An aspartate near the end of a target strand marked this site on alpha N-terminal protein methyltransferase 1 from Mesangiospermae. A 70-residue minibinder paired its first strand with that target strand and rested its helix against neighbouring helices. All structures were computed, and changes in binding reflect how a structure prediction model scored each variant's interface, not measurements.

Target: MDAGGLDSDGRGFSSAKEMWREEIGIGEAKDGSKRHEWYRKGIAYWQAVEASVDGVLGGYGHVNEADVKGSAAFLNTLLPNRFGTERRHLVALDCGSGIGRVTKNLLLRFFNEEFTPEVGRYDVIWIQWCIGQLPDDDFISFFKRAKAGLKPNGLFVVKENIASNGFVLDKEDHSITRSDLYFKQLFNQCGLYIYSTKDQKGFPEEIFAVKMYALVTEKPKGVSNGRSKRQRHKPALIKS

Starting binder: MALYTLTVVFFVPFPDDDDGGFDFALEFEFEVWVNDDDDELEFADDEDFEEIFEKVMEKYEELREKYKKR

Modelled complex:
């Protein structure tokens, strides 16, 4: 991936590699201190938001109905196409969108190599508005680990903000908004294939566009190259 | 039109002041209708999703209070 982008202050980067080198030190000093600082700053931002009740609650109310309707519309097509139309019992994992006010802190701990989904349990693993906290290498590592949680015919859903071009680095919350092309290149590096997509409707025009991707671990048509697949086993945390 | 029984697992790490936190998996079960007659098919009822969020938040708050006392 070598597309250019901007940060939230309007500074340009010629490539994502240049941006990650500066932000987390890829290809420089190998002590990992910049990567740890990236995560520390993101956690500190979200801890400060969580301490403000208005900040947490104000982020949910006005877009929640449109978000849910968009997700339901996607699932209405996705579930019968993937799993059939007979009565089915499906198991889904929500990786951090369901609780809202602590989701990004949970996700940072979660994605920092502590996520271990129960092996082979899930028909759907849903990942929404949290993957932007992960640098590209950690993004790829997360999906390679999370694949172990999928049942046969299982799939991921990624629902995320989409930059119109390249990427936008947010210097305040220490996240990246990726373009559609950027996501597609990363998914390919994860050994994932797009099964279907849908654009979110009903959001205000002044915020980023949002797109849903259904991703599978097997080639759907034989139109793909450069795949790498790994499978890991690790018990998921016990439910209450 | 198809009927699914959907078990949704919410992954919730519980923060701990002593740095010894632990994680919960909260499980809820729903019956959902998937309708093939509409381009923007809605999962059964939009109010059901709002009820789901309320139940998840209520359970999360219960666990947070319980484990803050440790």
């Amino acid at each position: 991936m070598d597309a250019g982008g901007l940060d939230s202050d309007g500074r340009g980067f010629s490539s994502a590699k240049e941006m990650w080198r500066e932000e987390i030190g890829i290809g420089e000093a190998k002590d990992g201190s910049k990567r740890h600082e990236w995560y520390r700053k993101g956690i500190a931002y979200w801890q400060a938001v969580e301490a403000s009740v208005d900040g947490v609650l104000g982020g949910y109310g006005h877009v929640n109905e449109a978000d849910v309707k968009g997700s339901a519309a996607f699932l209405n097509t996705l579930l019968p196409n993937r799993f059939g139309t007979e009565r089915r019992h499906l198991v889904a994992l929500d990786c951090g969108s369901g609780i809202g006010r602590v989701t990004k802190n949970l996700l940072l701990r979660f994605f920092n190599e502590e996520f271990t989904p129960e092996v082979g349990r899930y028909d759907v693993i849903w990942i929404q508005w949290c993957i932007g906290q992960l640098p590209d290498d950690d993004f790829i590592s997360f999906f390679k680990r999370a694949k172990a949680g999928l049942k046969p015919n299982g799939l991921f859903v990624v629902k995320e903000n989409i930059a119109s071009n390249g990427f936008v680095l947010d210097k305040e919350d220490h996240s990246i908004t990726r373009s559609d092309l950027y996501f597609k290149q990363l998914f390919n590096q994860c050994g994932l294939y797009i099964y279907s997509t849908k654009d979110q409707k009903g959001f205000p025009e002044e915020i980023f566009a949002v797109k849903m991707y259904a991703l599978v671990t097997e080639k759907p048509k034989g139109v793909s190259n450069g795949r790498s697949k790994r499978q890991r086993h690790k018990p998921a945390l016990i439910k209450s | 039109m198809a009927l699914y029984t959907l078990t949704v697992v919410f992954f919730v790490p519980f923060p701990d002041d002593d740095d010894g936190g632990f994680d919960f998996a909260l499980e809820f079960e729903f019956e959902v209708w998937v309708n093939d007659d509409d381009d923007e098919l809605e999962f059964a009822d939009d109010e059901d999703f709002e009820e789901i969020f309320e139940k998840v938040m209520e359970k999360y708050e219960e666990l947070r209070e319980k484990y803050k006392k440790r």

## Step 1: positions 6, 34, 66

The binder swaps L6->I + V34->A + K66->E came out ahead in the prediction, and this variant became the parent for further work. I6 only grazed target L90, where leucine had packed, and second-strand A34 kept target P80 but released N76. Helix position 66 had no steady contact. The binder shifted, bringing its F11 onto target L93 and its E40 onto target K69 and A72, which may explain the gain.

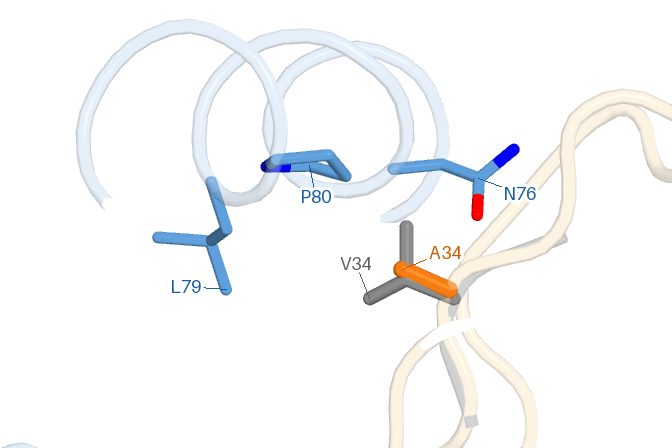
V34->A beside target N76, L79 and P80, with the old side chain gray, the new one orange and target residues blue. The close-ups each come from a single predicted structure, whose polar contacts are dashed; the discussion ignores those that don't recur across predictions.

## Step 2: positions 22, 38

F22->E + D38->E was predicted to bind more tightly and was kept. Second-strand position 22 made no lasting contact either way, and loop E38 preserved a backbone hydrogen bond to target N76. The contacts did not explain the improvement.

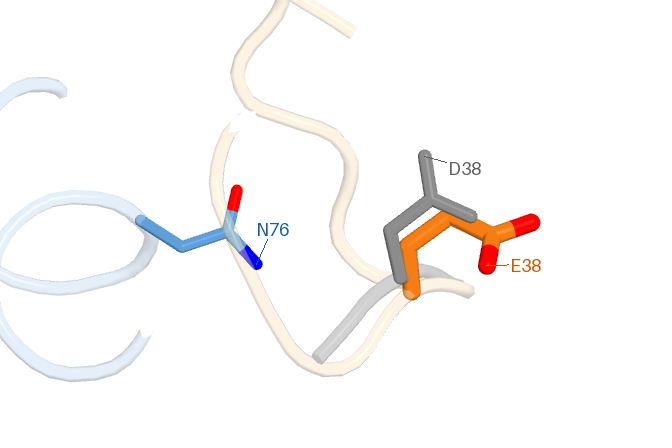
D38->E next to target N76.

## Step 3: positions 10, 35, 53

With F10->L + N35->W + F53->M, the prediction was essentially level, so the parent stayed. First-strand L10 retained target D94 but lost I99, and helix residue 53 moved from target I99 to target Y60. Loop W35 kept the backbone bond to target N76. New backbone bonds to target R88 and R109 may have offset the lost packing.

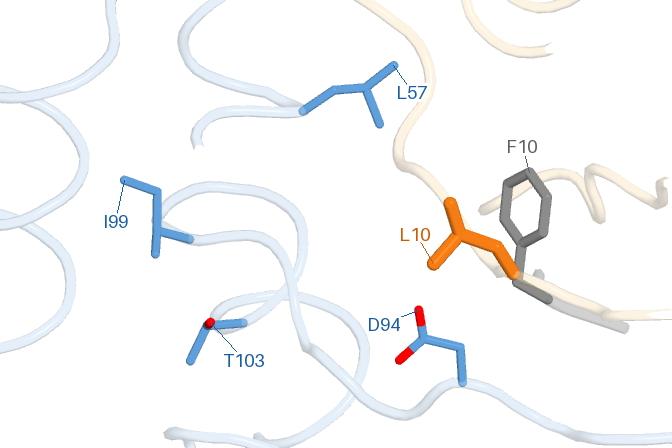
F10->L among target L57, D94, I99 and T103.

## Step 4: positions 49, 53

F49->L + F53->E was about as likely to bind as the parent, by the model, and was dropped. On the binder helix, L49 still covered target V68, suggesting that a smaller hydrophobe sufficed. E53 left target I99 and just brushed N64, with no evident net cost.

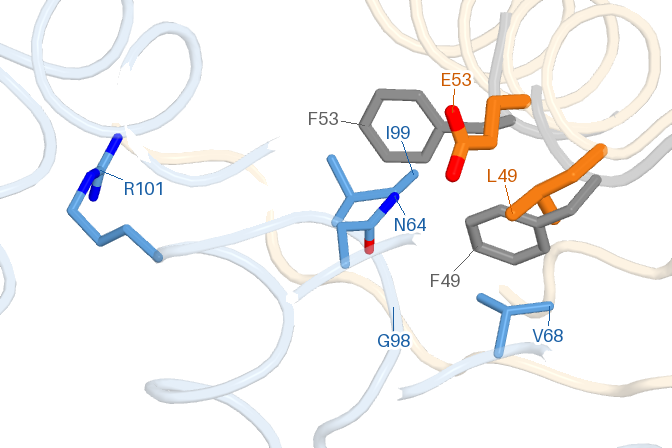
F49->L + F53->E with target N64, V68, G98, I99 and R101.

## Step 5: positions 23, 68

D23->L + K68->L was superior by the score and became the parent. On the second strand, D23 had lain against target F110; in the shifted pose, L23 met target L106, R109 and F115. Replacing a carboxylate beside this largely nonpolar patch was the likelier cause, since helix position 68 had no steady contact, but neither swap was tested alone.

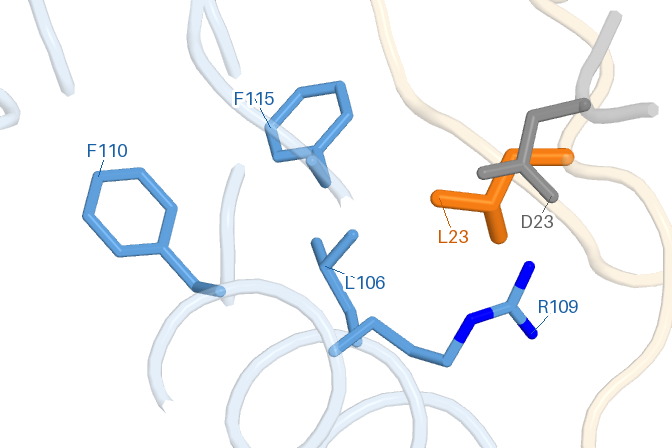
D23->L with target L106, R109, F110 and F115.

## Step 6: positions 9, 41, 53

V9->W + L41->F + F53->N came out far behind in the prediction and was discarded. The model could not place this binder reliably. In the parent, V9 paired with the backbone of target A92 and D94, loop L41 nestled against target A72, L75 and N76, and F53 touched target Y60. Larger rings at 9 and 41 may have crowded these anchors.

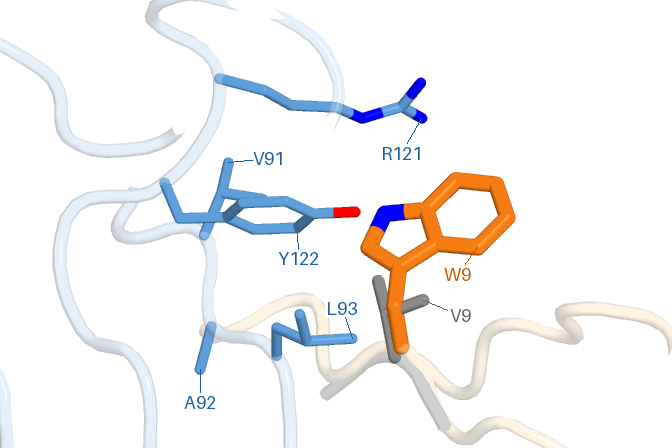
V9->W with target V91, A92, L93, R121 and Y122.

## Step 7: positions 13, 29

P13->R + E29->M roughly tied by the score, leaving the parent in place. First-strand P13 had skimmed target V102, N105 and R109. R13 packed against target R109, but the like charges may have cancelled any benefit. Second-strand position 29 remained at the fringe of target H89.

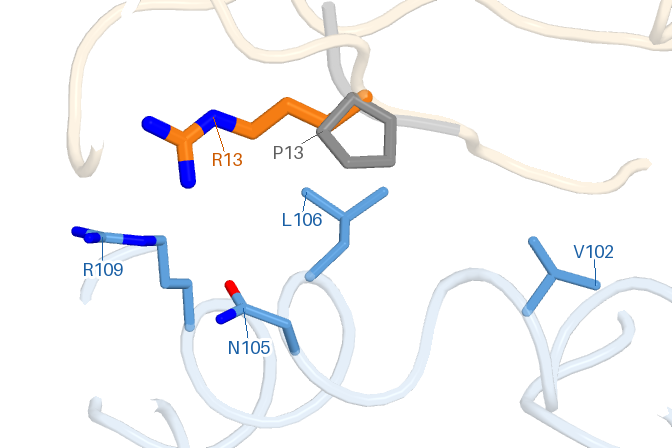
P13->R near target V102, N105, L106 and R109.

## Step 8: positions 11, 15, 56

Tighter binding was predicted for F11->L + P15->V + V56->A, and all three were carried forward. As the pose adjusted, first-strand L11 kept target L93 and F115 and traded L106 for L107 and F111. V15 reached target L106 and R109, where proline had made no steady contact, while helix A56 grazed target I99. The strand plausibly fitted the hydrophobic patch better, though no single swap could be credited.

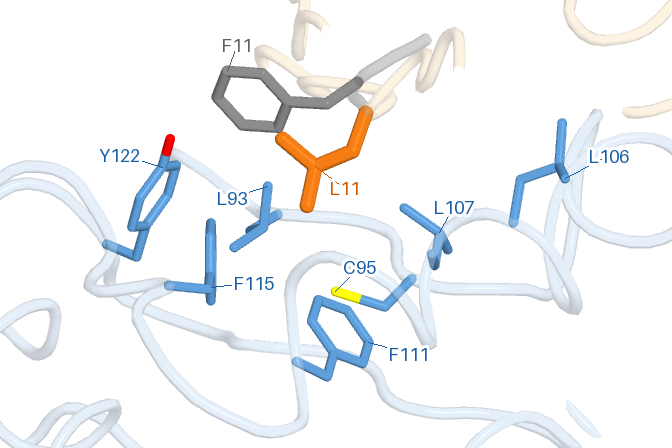
F11->L among target L93, C95, L106, L107, F111, F115 and Y122.

## Step 9: positions 2, 10, 53

A2->T + F10->S + F53->H was less likely to bind, by the model, and was rejected. T2 stayed on target T85. S10 hydrogen-bonded to target D94 but surrendered G98 and I99, and H53 lost the helix's contact with target V68 and G98. The new polar bond apparently could not repay the packing of both phenyl rings.

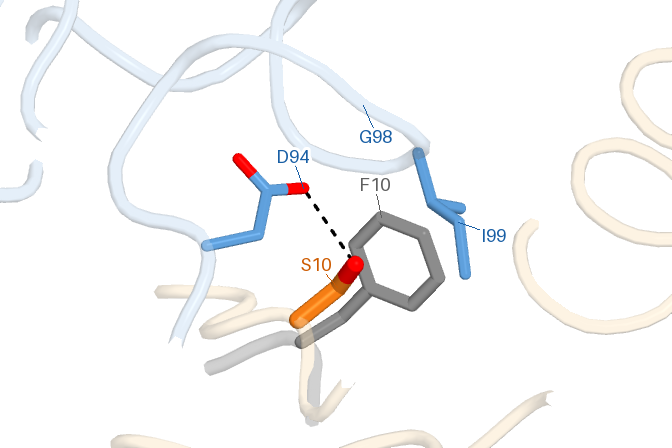
F10->S beside target D94, G98 and I99.

## Step 10: positions 8, 19

V8->T + D19->G was predicted to bind far more weakly, and the parent stood. First-strand position 8 scarcely touched target A92 and D94 with either residue, while second-strand G19 lost the backbone bond to target R109. The pose moved, shedding packing on target L90, V91 and F111. Added polarity and glycine's flexibility may have unsettled the strands, although the local contacts hardly explained so large a drop.

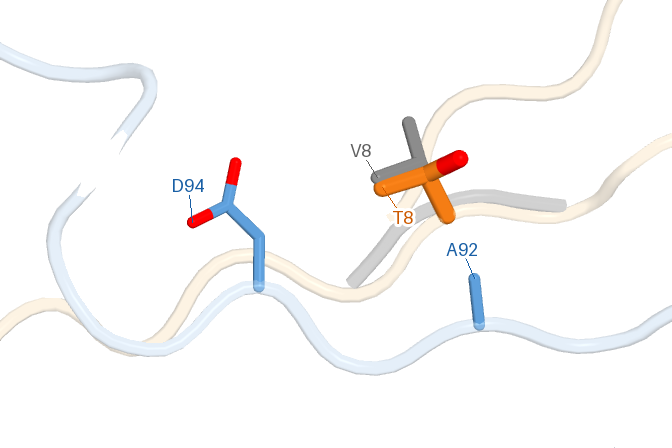
V8->T near target A92 and D94.

## Step 11: positions 1, 6, 21

By the score, M1->L + I6->V + G21->F was much inferior, and it was set aside. Position 1 remained marginal, and the shorter V6 loosened its hold on target L90. Second-strand F21 gained packing on target R109, F110 and E113, yet binder F10, L11 and P13 lost target G98, F111 and F110, respectively. The added ring may have displaced more useful contacts.

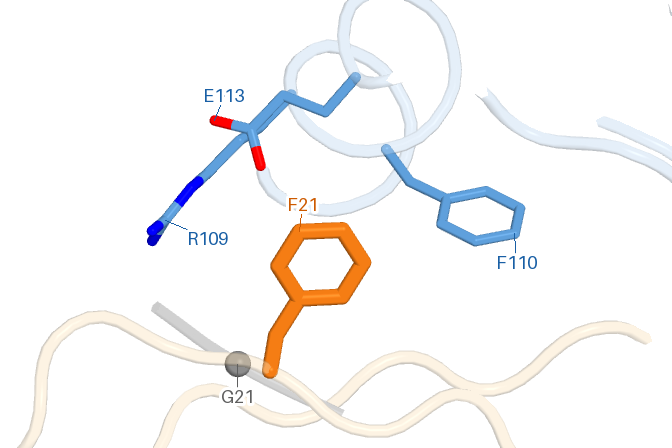
G21->F with target R109, F110 and E113.

## Step 12: positions 23, 39

L23->Y + D39->Q fell behind in the prediction and was not kept. Y23 held target F115 but lost F110, while loop position 39 still only brushed target A73 and N76. The pose shifted and first-strand packing thinned, suggesting that the larger, more polar tyrosine suited this patch less well than leucine.

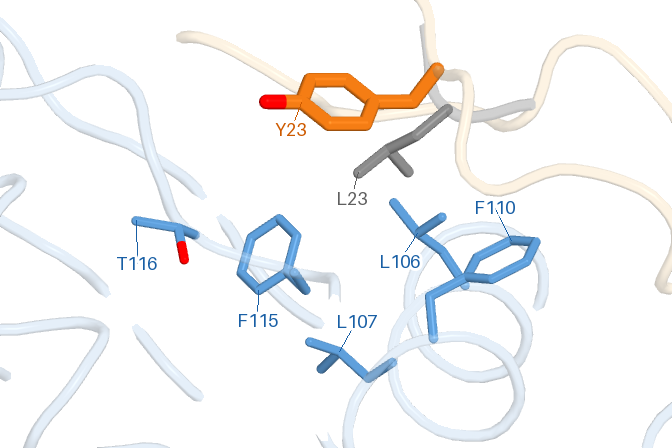
L23->Y with target L106, L107, F110, F115 and T116.

## Step 13: positions 9, 20, 34

Weaker binding was predicted for V9->Y + G20->W + A34->S, so the parent remained. Y9 kept its backbone pairing and added a hydrogen bond to target R121. On the second strand, W20 found no steady partner, and S34 exchanged packing on target N76 and P80 for hydrogen bonds to N76. Binder Y4, I6 and T7 each lost an interaction, perhaps outweighing the new bonds.

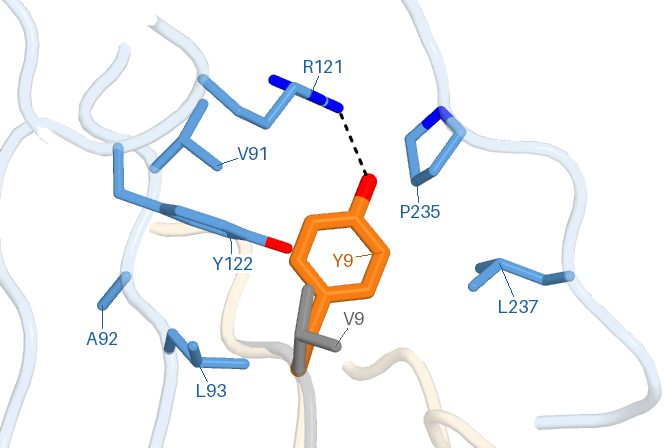
V9->Y among target V91, A92, L93, R121 and Y122.

## Step 14: positions 2, 41, 57

A2->G + L41->I + M57->E left predicted binding about unchanged and was not adopted. G2 drew back from target T85. Loop I41 kept its backbone bond to target A72 and packed there instead of on L79. Helix E57 abandoned target I99 and V102 for target Y60. A new salt bridge between binder D19 and target R109 may have compensated.

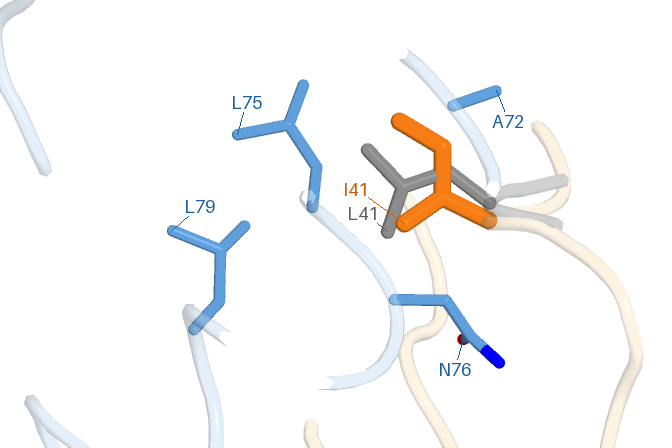
L41->I beside target A72, L75, N76 and L79.

## Step 15: positions 13, 41

P13->V + L41->I was far less likely to bind, by the model, and was dropped. V13 retained target L106, L107 and F110 but replaced packing on T103 with a backbone bond. The pose shifted, and binder V15 lost target R109. Because I41 had made the same contacts in step 14 without a net penalty, suspicion fell on removing the proline, though this was not isolated.

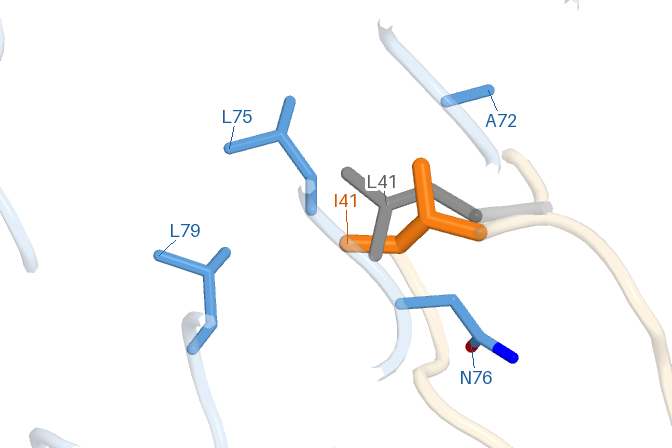
L41->I with target A72, L75, N76 and L79.

## The resulting design

The step 8 variant was the best overall and was predicted to bind far more tightly than the start, with a confidently modelled interface. It carried L6->I + F11->L + P15->V + F22->E + D23->L + V34->A + D38->E + V56->A + K66->E + K68->L.

Final binder: MALYTITVVFLVPFVDDDDGGELFALEFEFEVWANDDEDELEFADDEDFEEIFEKAMEKYEELREEYLKR

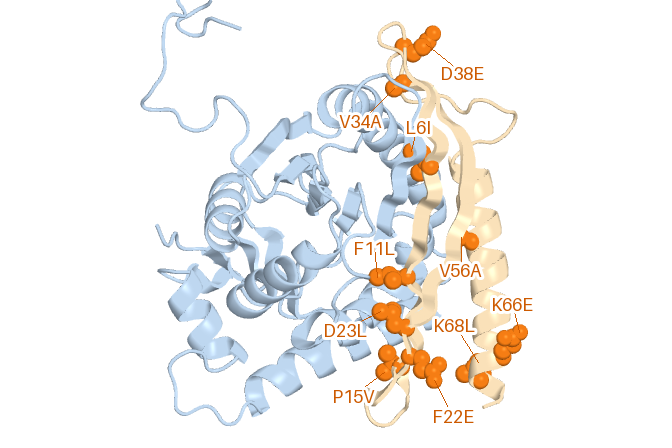
The final complex, with the target pale blue, the binder pale orange and side chains that differ from the start as orange spheres.

## What the target wanted

The predictions favored a binder strand whose T5, T7 and V9 paired with the target backbone from R88 to D94, flanked by Y4 and I6 on target L90. Further along, they favored compact nonpolar side chains: binder L11, P13, V15 and L23 covered the patch around target L106, L107, F110, F111 and F115. Binder F10 supplied a ring over target G98 and I99, and binder E27 a countercharge for target R121.

Against the target helix bearing A72 and N76, the best design placed a small A34 and an aliphatic L41. Binder helix positions 49, 53 and 57 added hydrophobic cover but seemed more forgiving.

The predictions disfavored combinations that put aromatic bulk at binder positions 9, 21 or 23, polar residues at 8 or 10, glycine at 19 or valine at 13. Each warning came from swaps made together and so remained an inference. Extra hydrogen bonds did not rescue variants that lost packing along the first strand.